# Designing a nanobody against a PD(D/E)XK endonuclease domain

A phenylalanine sits in a loop of the target, its oily ring next door to a charged aspartate. That mix runs through the whole site, which spans strands, helices and the tail of a PD(D/E)XK endonuclease domain-containing protein from Acidobacteriota.

Target sequence: MNELAMKIKHAKRRGEWAELRFMAAAAEQGLAVTKPWGEVEHYDFVVEHRAHFVRVQVKSTGFKDRGGYSCSVRGSQGAYVGDPFDFVVVYVVPEDVWFIIPEEIVRGRRSVALYPHLKKSKYRRYLGAWELLRASV

Starting nanobody: QVQLVESGGGLVQAGGTLKLSCAASGSLSSFFSVAWYRQAPGKQRELVASIFGRDFTIYADSVKGRFTISKDNAENTLYLRMNSLKPEDTAVYYCKARLNGRFYSERYWGQGTQVTVSS

The two are predicted to dock like this:
């Protein structure tokens, strides 16, 4: 399955595929997903759980570099400054896993390096952290 | 409308300890997340620590191991205990809350409390 997805060469189709994968994964987690209408916002979805709403930017990566997966977290217009979204969610295509990362953790960064198999890495605690999308303090 | 009021800032020598408090006008359990940010002169506001949900805590690398974020839902108060303070920790510290809201995410900031760490 994920090997075939890595063969999707058209970047727009691959991005659309990643968004479809997110919708399915979120549904499995009991989350409702809404896509904004006609908008140039810096997020792809609004995720809802018990009237709690968060804005999510979806990214994917299959590019392995030095044992990890690199994923760009900046927008096409440069800085993600201000309040563009609440989370970036990164699909690691070959590993079929998600990282759920708060915007403030990636703020100002160009990219993140993800290591799904390492017990100690900068972003390890965000691996599969779906509870962040429905958290209540 | 949520109000957040920080207190506990001040002048402290390097190596010292301070405990910041943030009193919320509403129940903490109504928030999606609560956090401490700081802003040093000439720098952008940066995350110090967050609590998402019940006990998912996040710390900036620069404070990990030295600072502890905590909350008291009964007192509707967020805390930041700062140990082993360094001059680089000098900043205005802000409390932030994200409200469990309707369609639009609502974010509230306190007015800030000054922390000055002398060498």
């Amino acid at each position: 399955m994920n090997e075939l997805a890595m063969k999707i060469k058209h970047a727009k189709r691959r991005g659309e595929w990643a968004e479809l994968r997110f919708m399915a994964a979120a549904a499995e987690q009991g989350l409702a997903v809404t896509k904004p209408w006609g908008e140039v916002e810096h997020y792809d979805f609004v995720v809802e759980h018990r009237a709690h709403f968060v804005r999510v930017q979806v990214k994917s990566t299959g590019f392995k570099d030095r044992g990890g997966y690199s994923c760009s977290v900046r927008g096409s217009q440069g800085a993600y400054v201000g309040d563009p979204f609440d989370f970036v969610v990164v699909y690691v295509v070959p590993e079929d896993v998600w990282f759920i990362i708060p915007e403030e953790i990636v703020r100002g960064r160009r990219s993140v390096a993800l290591y799904p198999h390492l017990k100690k890495s900068k972003y390890r605690r965000y691996l599969g952290a779906w509870e962040l999308l429905r958290a209540s303090v | 409308q949520v109000q957040l009021v920080e207190s506990g800032g001040g002048l402290v020598q390097a190596g010292g300890t301070l405990k910041l408090s943030c009193a919320a006008s509403g129940s903490l359990s109504s928030f999606f997340s609560v956090a401490w940010y700081r802003q040093a002169p000439g720098k952008q506001r940066e995350l110090v620590a967050s609590i998402f949900g019940r006990d998912f805590t996040i710390y900036a690398d620069s404070v990990k191991g030295r600072f502890t974020i905590s909350k008291d839902n009964a007192e509707n108060t967020l805390y930041l205990r700062m140990n082993s303070l360094k001059p680089e920790d000098t900043a205005v510290y802000y409390c932030k809350a994200r409200l469990n809201g309707r369609f639009y995410s609502e974010r509230y900031w306190g007015q800030g409390t000054q922390v000055t760490v002398s060498s």

All structures here are models, and the binding effects are predicted from them rather than measured.

The nanobody starts with its first two binding loops, CDR1 and CDR2, against hydrophobic target residues such as F87, P102 and L132, while CDR3 offers arginines to the target's D83 and D86. Each variant is compared with the template, the best design so far. Swaps are always in the binder.

1. What does V34G do in CDR1? It brings a predicted loss. The valine rests against V137 at the target's tip, whereas glycine makes no lasting contact, and the backbone hydrogen bond between binder F31 and V137 goes too. The valine may help seat the loop against the tail.

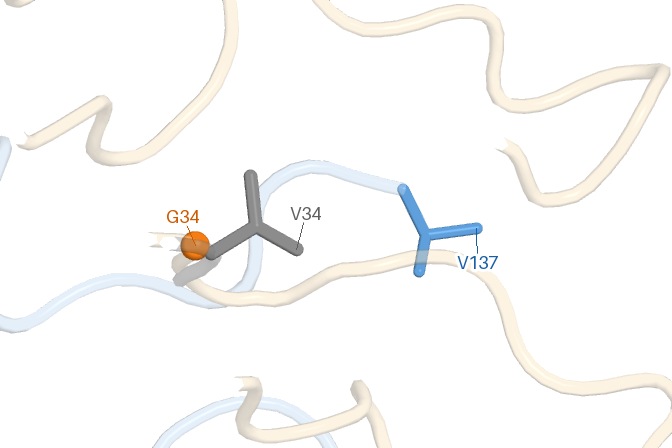
V34G beside target V137, with the old side chain in gray, the new in orange and the target in blue. In every panel, a dashed line is a polar contact in that particular model; the text goes by what most predictions agree on, which may be fewer bonds.

2. How do G53N in CDR2 and R98K in CDR3 fare together? Predicted binding is stronger, and this variant becomes the template. Glycine only grazes the target's tail, but asparagine hydrogen-bonds to S136 and to the backbone of R134 and S136. Lysine keeps the arginine's salt bridge to target D86 and also reaches D83. Both swaps add plausible polar contacts, but they arrive together and the binder shifts, so neither can take the credit alone.

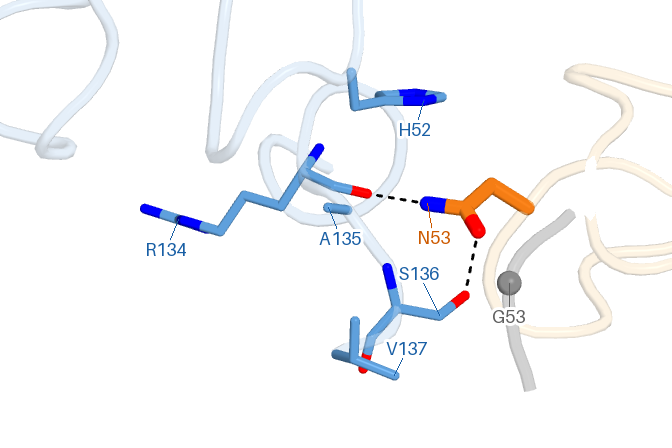
G53N with target H52 and the stretch from R134 to V137.

3. What happens when F56Y adds a hydroxyl in CDR2? The result is a large predicted loss. Phenylalanine nestles against the target's helical residues R125, Y126 and L132. Tyrosine keeps L132 but trades the others for E131, and the backbone of binder R54 loses its hydrogen bond to target S136. This patch seems to suit a ring without a polar tip.

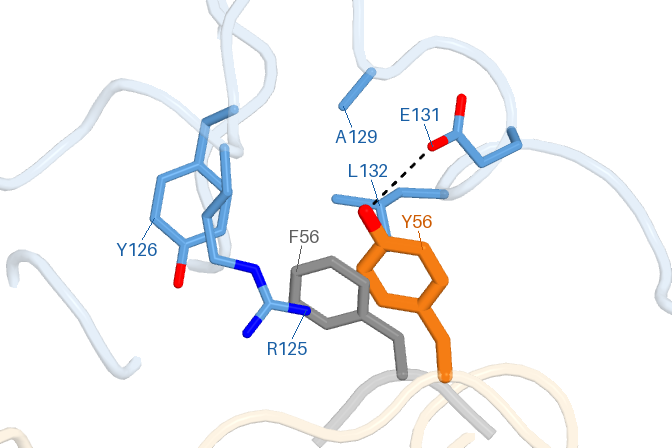
F56Y among target R125, Y126, A129, E131 and L132.

4. How does the same chemistry play out in CDR1, with F32Y? The predicted effect is negative. Phenylalanine lies against target H52, V54, D86 and F87, and tyrosine keeps all but D86. The bond from binder R54's backbone to target S136 again disappears. The hydroxyl gains no evident hydrogen bond, so it may be costly to bury.

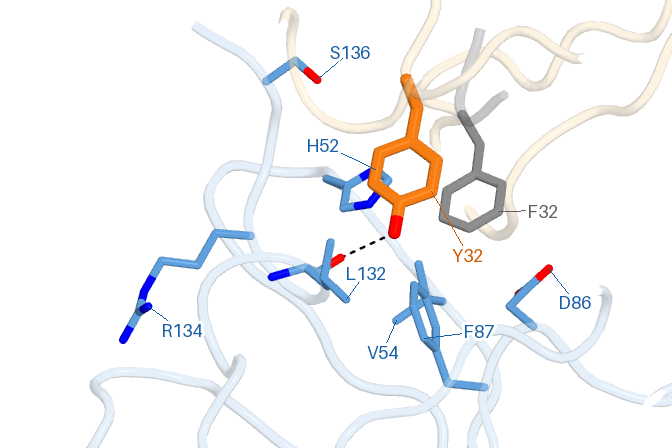
F32Y with nearby target residues, including H52, V54, D86 and F87.

5. What about R54L in CDR2? This swap is predicted to diminish binding. Arginine forms a salt bridge with target E131, hydrogen-bonds to the backbone of A135 and uses its own backbone to bond to S136. Leucine merely leans on E131. The likely cost is the loss of polar links, which a hydrocarbon side chain cannot replace.

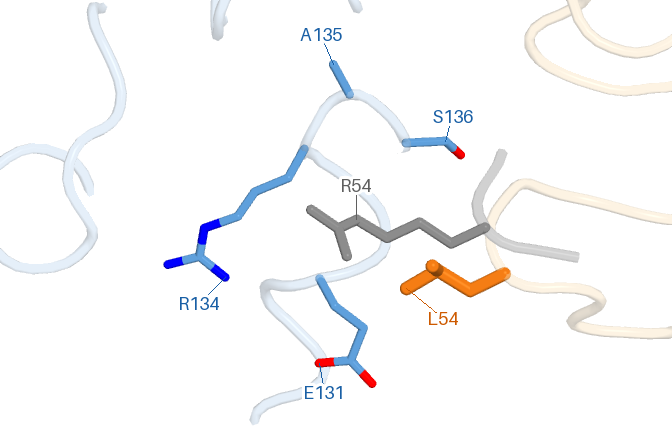
R54L beside target E131, R134, A135 and S136.

6. What comes of pairing R54F with R102S in CDR3? Predicted binding is weaker. Phenylalanine still touches target E131 and S136, but without the arginine's salt bridge or hydrogen bonds. Serine gives up R102's salt bridge to target E48 and its contact with target F53. Both swaps remove polar interactions, and either could be responsible.

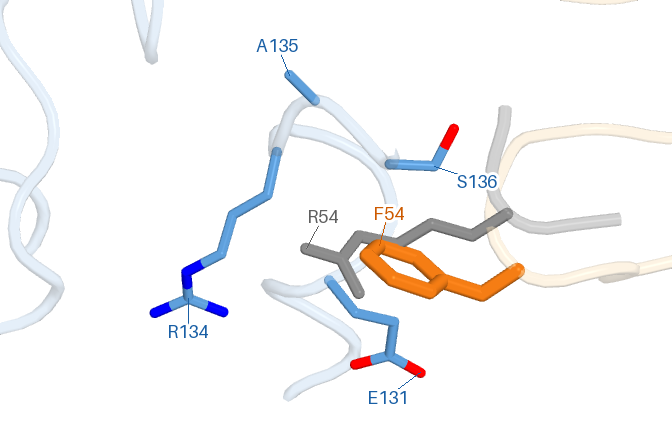
R54F with target E131 and R134 through S136.

7. How does the template respond to F52V in CDR2 plus S105W in CDR3? The pair gives a predicted loss. Binder F52 contacts target F87, P102 and E104, while the smaller valine exchanges F87 for I105. Where serine just brushes target R55, tryptophan settles against target V54, D86 and F87. The nanobody also docks differently, so the outcome cannot be traced to either swap.

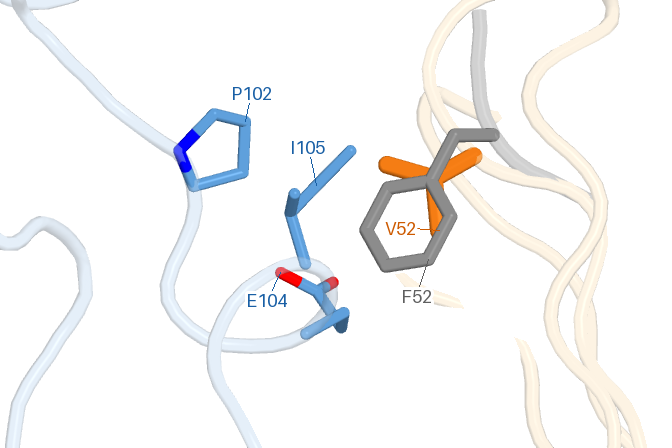
F52V near target P102, E104 and I105, with the old binder laid onto the new pose.

8. Where do N53D and F56P take CDR2? Predicted binding is far weaker. Aspartate keeps a hydrogen bond to target S136 but loses the asparagine's bonds to the tail's backbone. Proline hardly reaches target R125 and abandons Y126 and L132. The binder shifts, and its T57 backbone lets go of R125. Losing the aromatic ring, constraining the loop and adding a charge could all contribute.

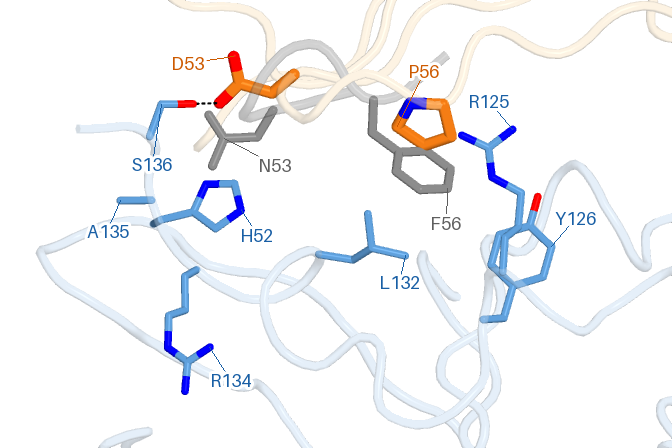
N53D and F56P with target H52, R125, Y126, L132 and R134 through S136.

9. What does reversing a CDR3 charge with R102E do? Its predicted effect is negative. Arginine pairs with target E48 and lies against target F53, whereas glutamate only skims F53. Since this swap comes alone, it suggests that the arginine itself is useful here, as an acid cannot replace it opposite E48.

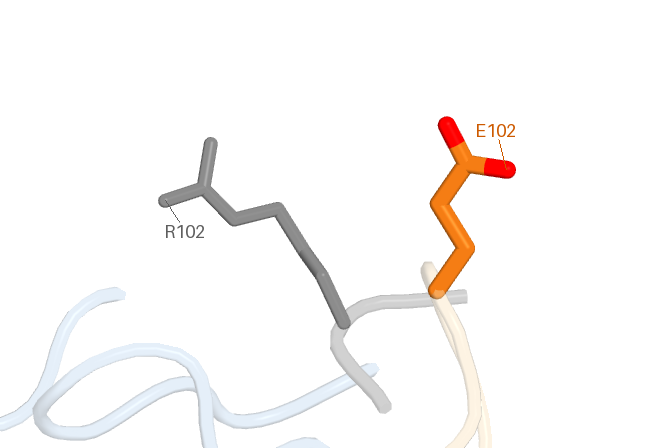
R102E, with the old binder laid onto the new pose and no target residue close enough to draw.

10. How does F32M fare in CDR1? It is predicted to diminish binding. Methionine retains the ring's contacts with target H52, V54 and D86 but misses F87, and binder N53 and R54 lose hydrogen bonds to target S136. Taken with F32Y, this suggests that phenylalanine's particular shape matters along with its oiliness.

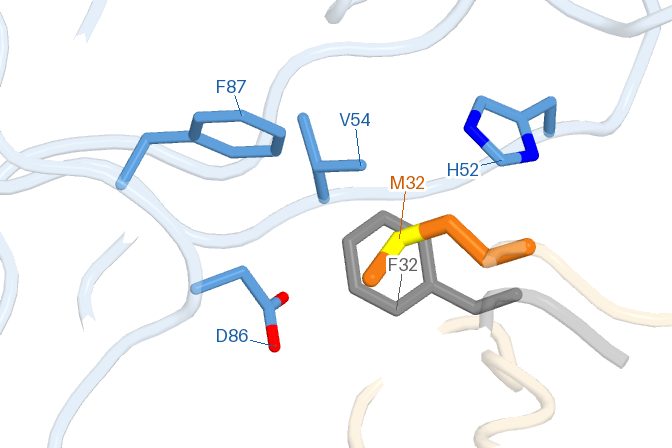
F32M among target H52, V54, D86 and F87.

11. What follows from combining F52W with R102L? A predicted loss follows. Tryptophan preserves the phenylalanine's contacts with target F87, P102 and E104 and adds a hydrogen bond to E104. Leucine stays against target F53 but cannot pair with E48 as arginine does. The missing salt bridge would fit the R102E result, though the tryptophan's own effect remains unknown.

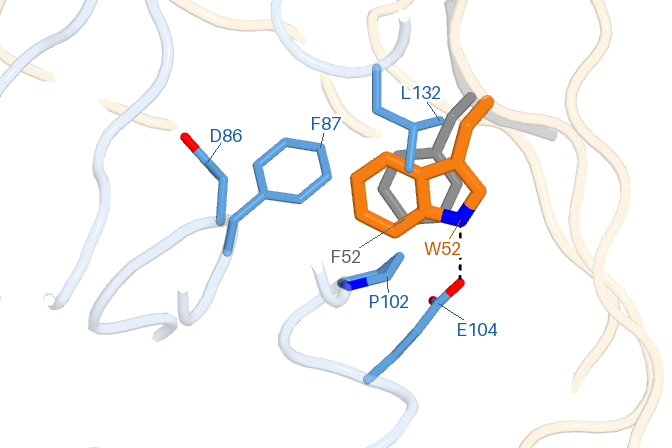
F52W with target D86, F87, P102, E104 and L132.

12. What about R54N in CDR2? This swap is predicted to boost binding, and it joins the template. The arginine's salt bridge and hydrogen bonds give way to bonds from asparagine to the backbone of target E131 and R134, while contact with S136 remains. Elsewhere, binder N53 loses its bond to R134, and binder K98 and R107 gain salt bridges to target E104 and D86, respectively. Set beside leucine and phenylalanine, asparagine suggests that bonding to the target's backbone matters more here than charge.

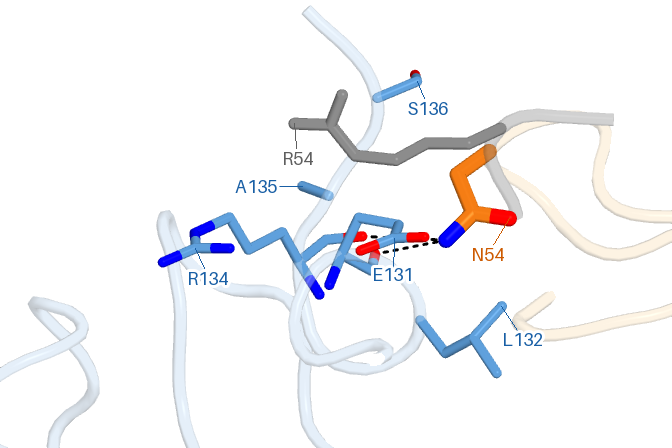
R54N beside target E131, L132, R134, A135 and S136.

13. How do N54G and R102K work out together? They bring a large predicted loss. Glycine forfeits the asparagine's bonds to the target backbone and scarcely meets S136. Lysine, though still positive, loses the arginine's salt bridge to target E48, the backbone hydrogen bond to target R55 and most of the contact with F53. The binder shifts too. Charge alone may be insufficient at position 102, but the two effects cannot be separated.

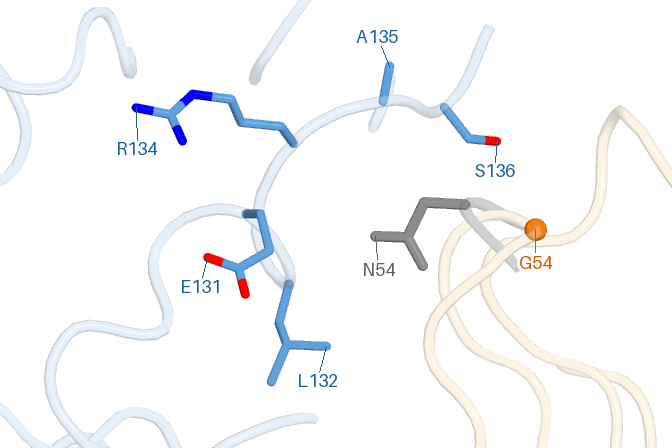
N54G with target E131, L132 and R134 through S136.

14. What does G101L do in CDR3? Predicted binding is about the same, so the template stays. Glycine and leucine both hydrogen-bond to target R55 through their backbone, and the added side chain finds no steady partner. That may be why the position tolerates extra bulk.

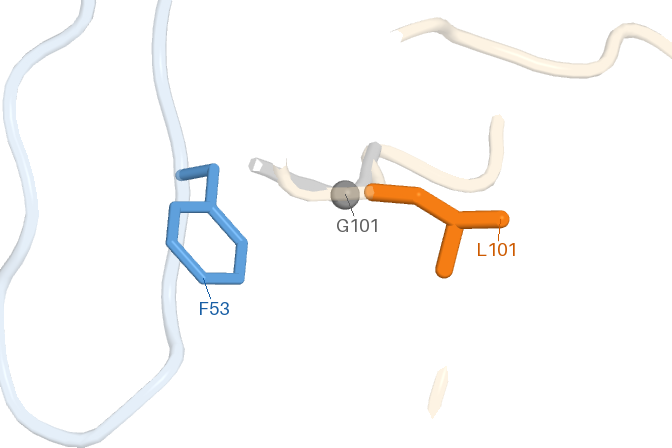
G101L near target F53.

15. What happens when K96Q removes a CDR3 charge? The predicted effect is roughly neutral, and the swap is not kept. Lysine forms a salt bridge with target D83 but also sits near the target's positive R107. Glutamine engages neither, so losing an attraction may offset relieving a repulsion.

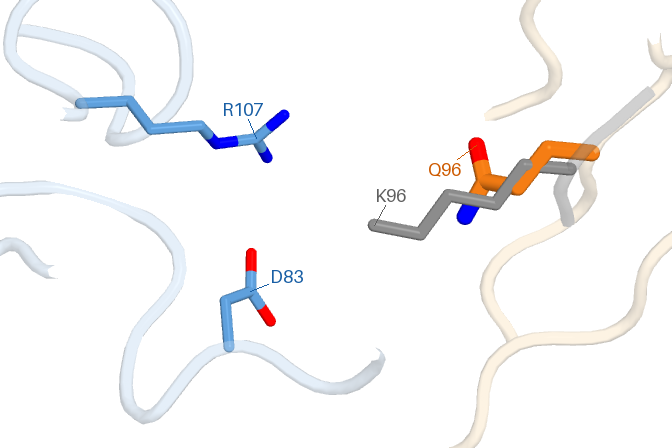
K96Q with target D83 and R107.

16. How does I58R fare in CDR2? Predicted binding is far weaker. Isoleucine fits against target P102 and I105, while the arginine variant cannot be placed reliably, leaving its contacts unknown. A long, charged side chain is plausibly a poor match for this hydrophobic patch.

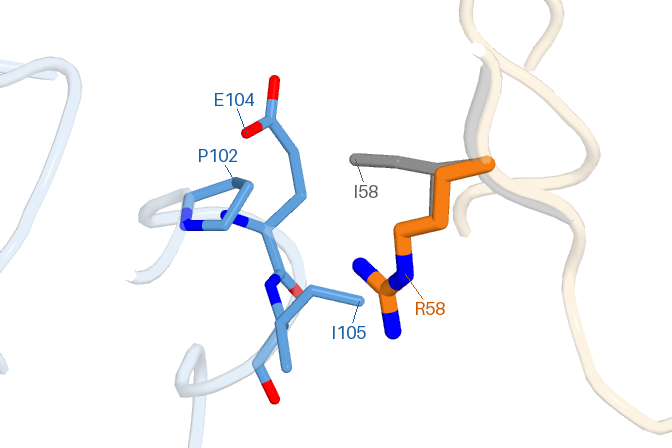
I58R near target P102, E104 and I105, with the variant laid onto the earlier design's pose.

The best design is variant 12, carrying G53N, R54N and R98K. Its interface is modelled with confidence, and its predicted binding is far stronger than the starting nanobody's.

Final sequence: QVQLVESGGGLVQAGGTLKLSCAASGSLSSFFSVAWYRQAPGKQRELVASIFNNDFTIYADSVKGRFTISKDNAENTLYLRMNSLKPEDTAVYYCKAKLNGRFYSERYWGQGTQVTVSS

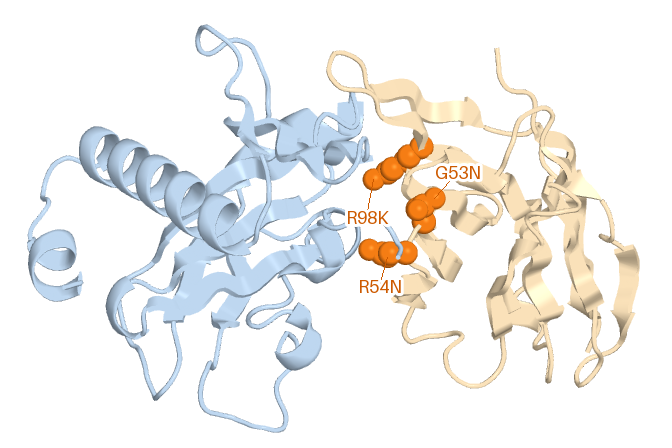
The final complex, with the target in pale blue, the binder in pale orange and the side chains that differ from the start as orange spheres.

So what does this target want? The predictions favor a closely fitted hydrophobic core: binder F32 and F52 around target F87, F56 against target R125, Y126 and L132, and I58 on target P102 and I105. Beside the target's tail, they favor asparagines at binder positions 53 and 54. The case is clearest for N54, which bonds to the target's backbone, while N53 ends up resting on target H52. In CDR3 they favor positive side chains facing the target's acids, with K98 at D86 and E104, R102 at E48, and binder R107 at D83 and D86.

Binder positions 96 and 101 appear to have some latitude. Elsewhere, the predictions argue against tyrosine at 32 or 56, methionine at 32, glycine at 34, arginine at 58, an acid at 102, and a side chain at 54 that cannot form hydrogen bonds.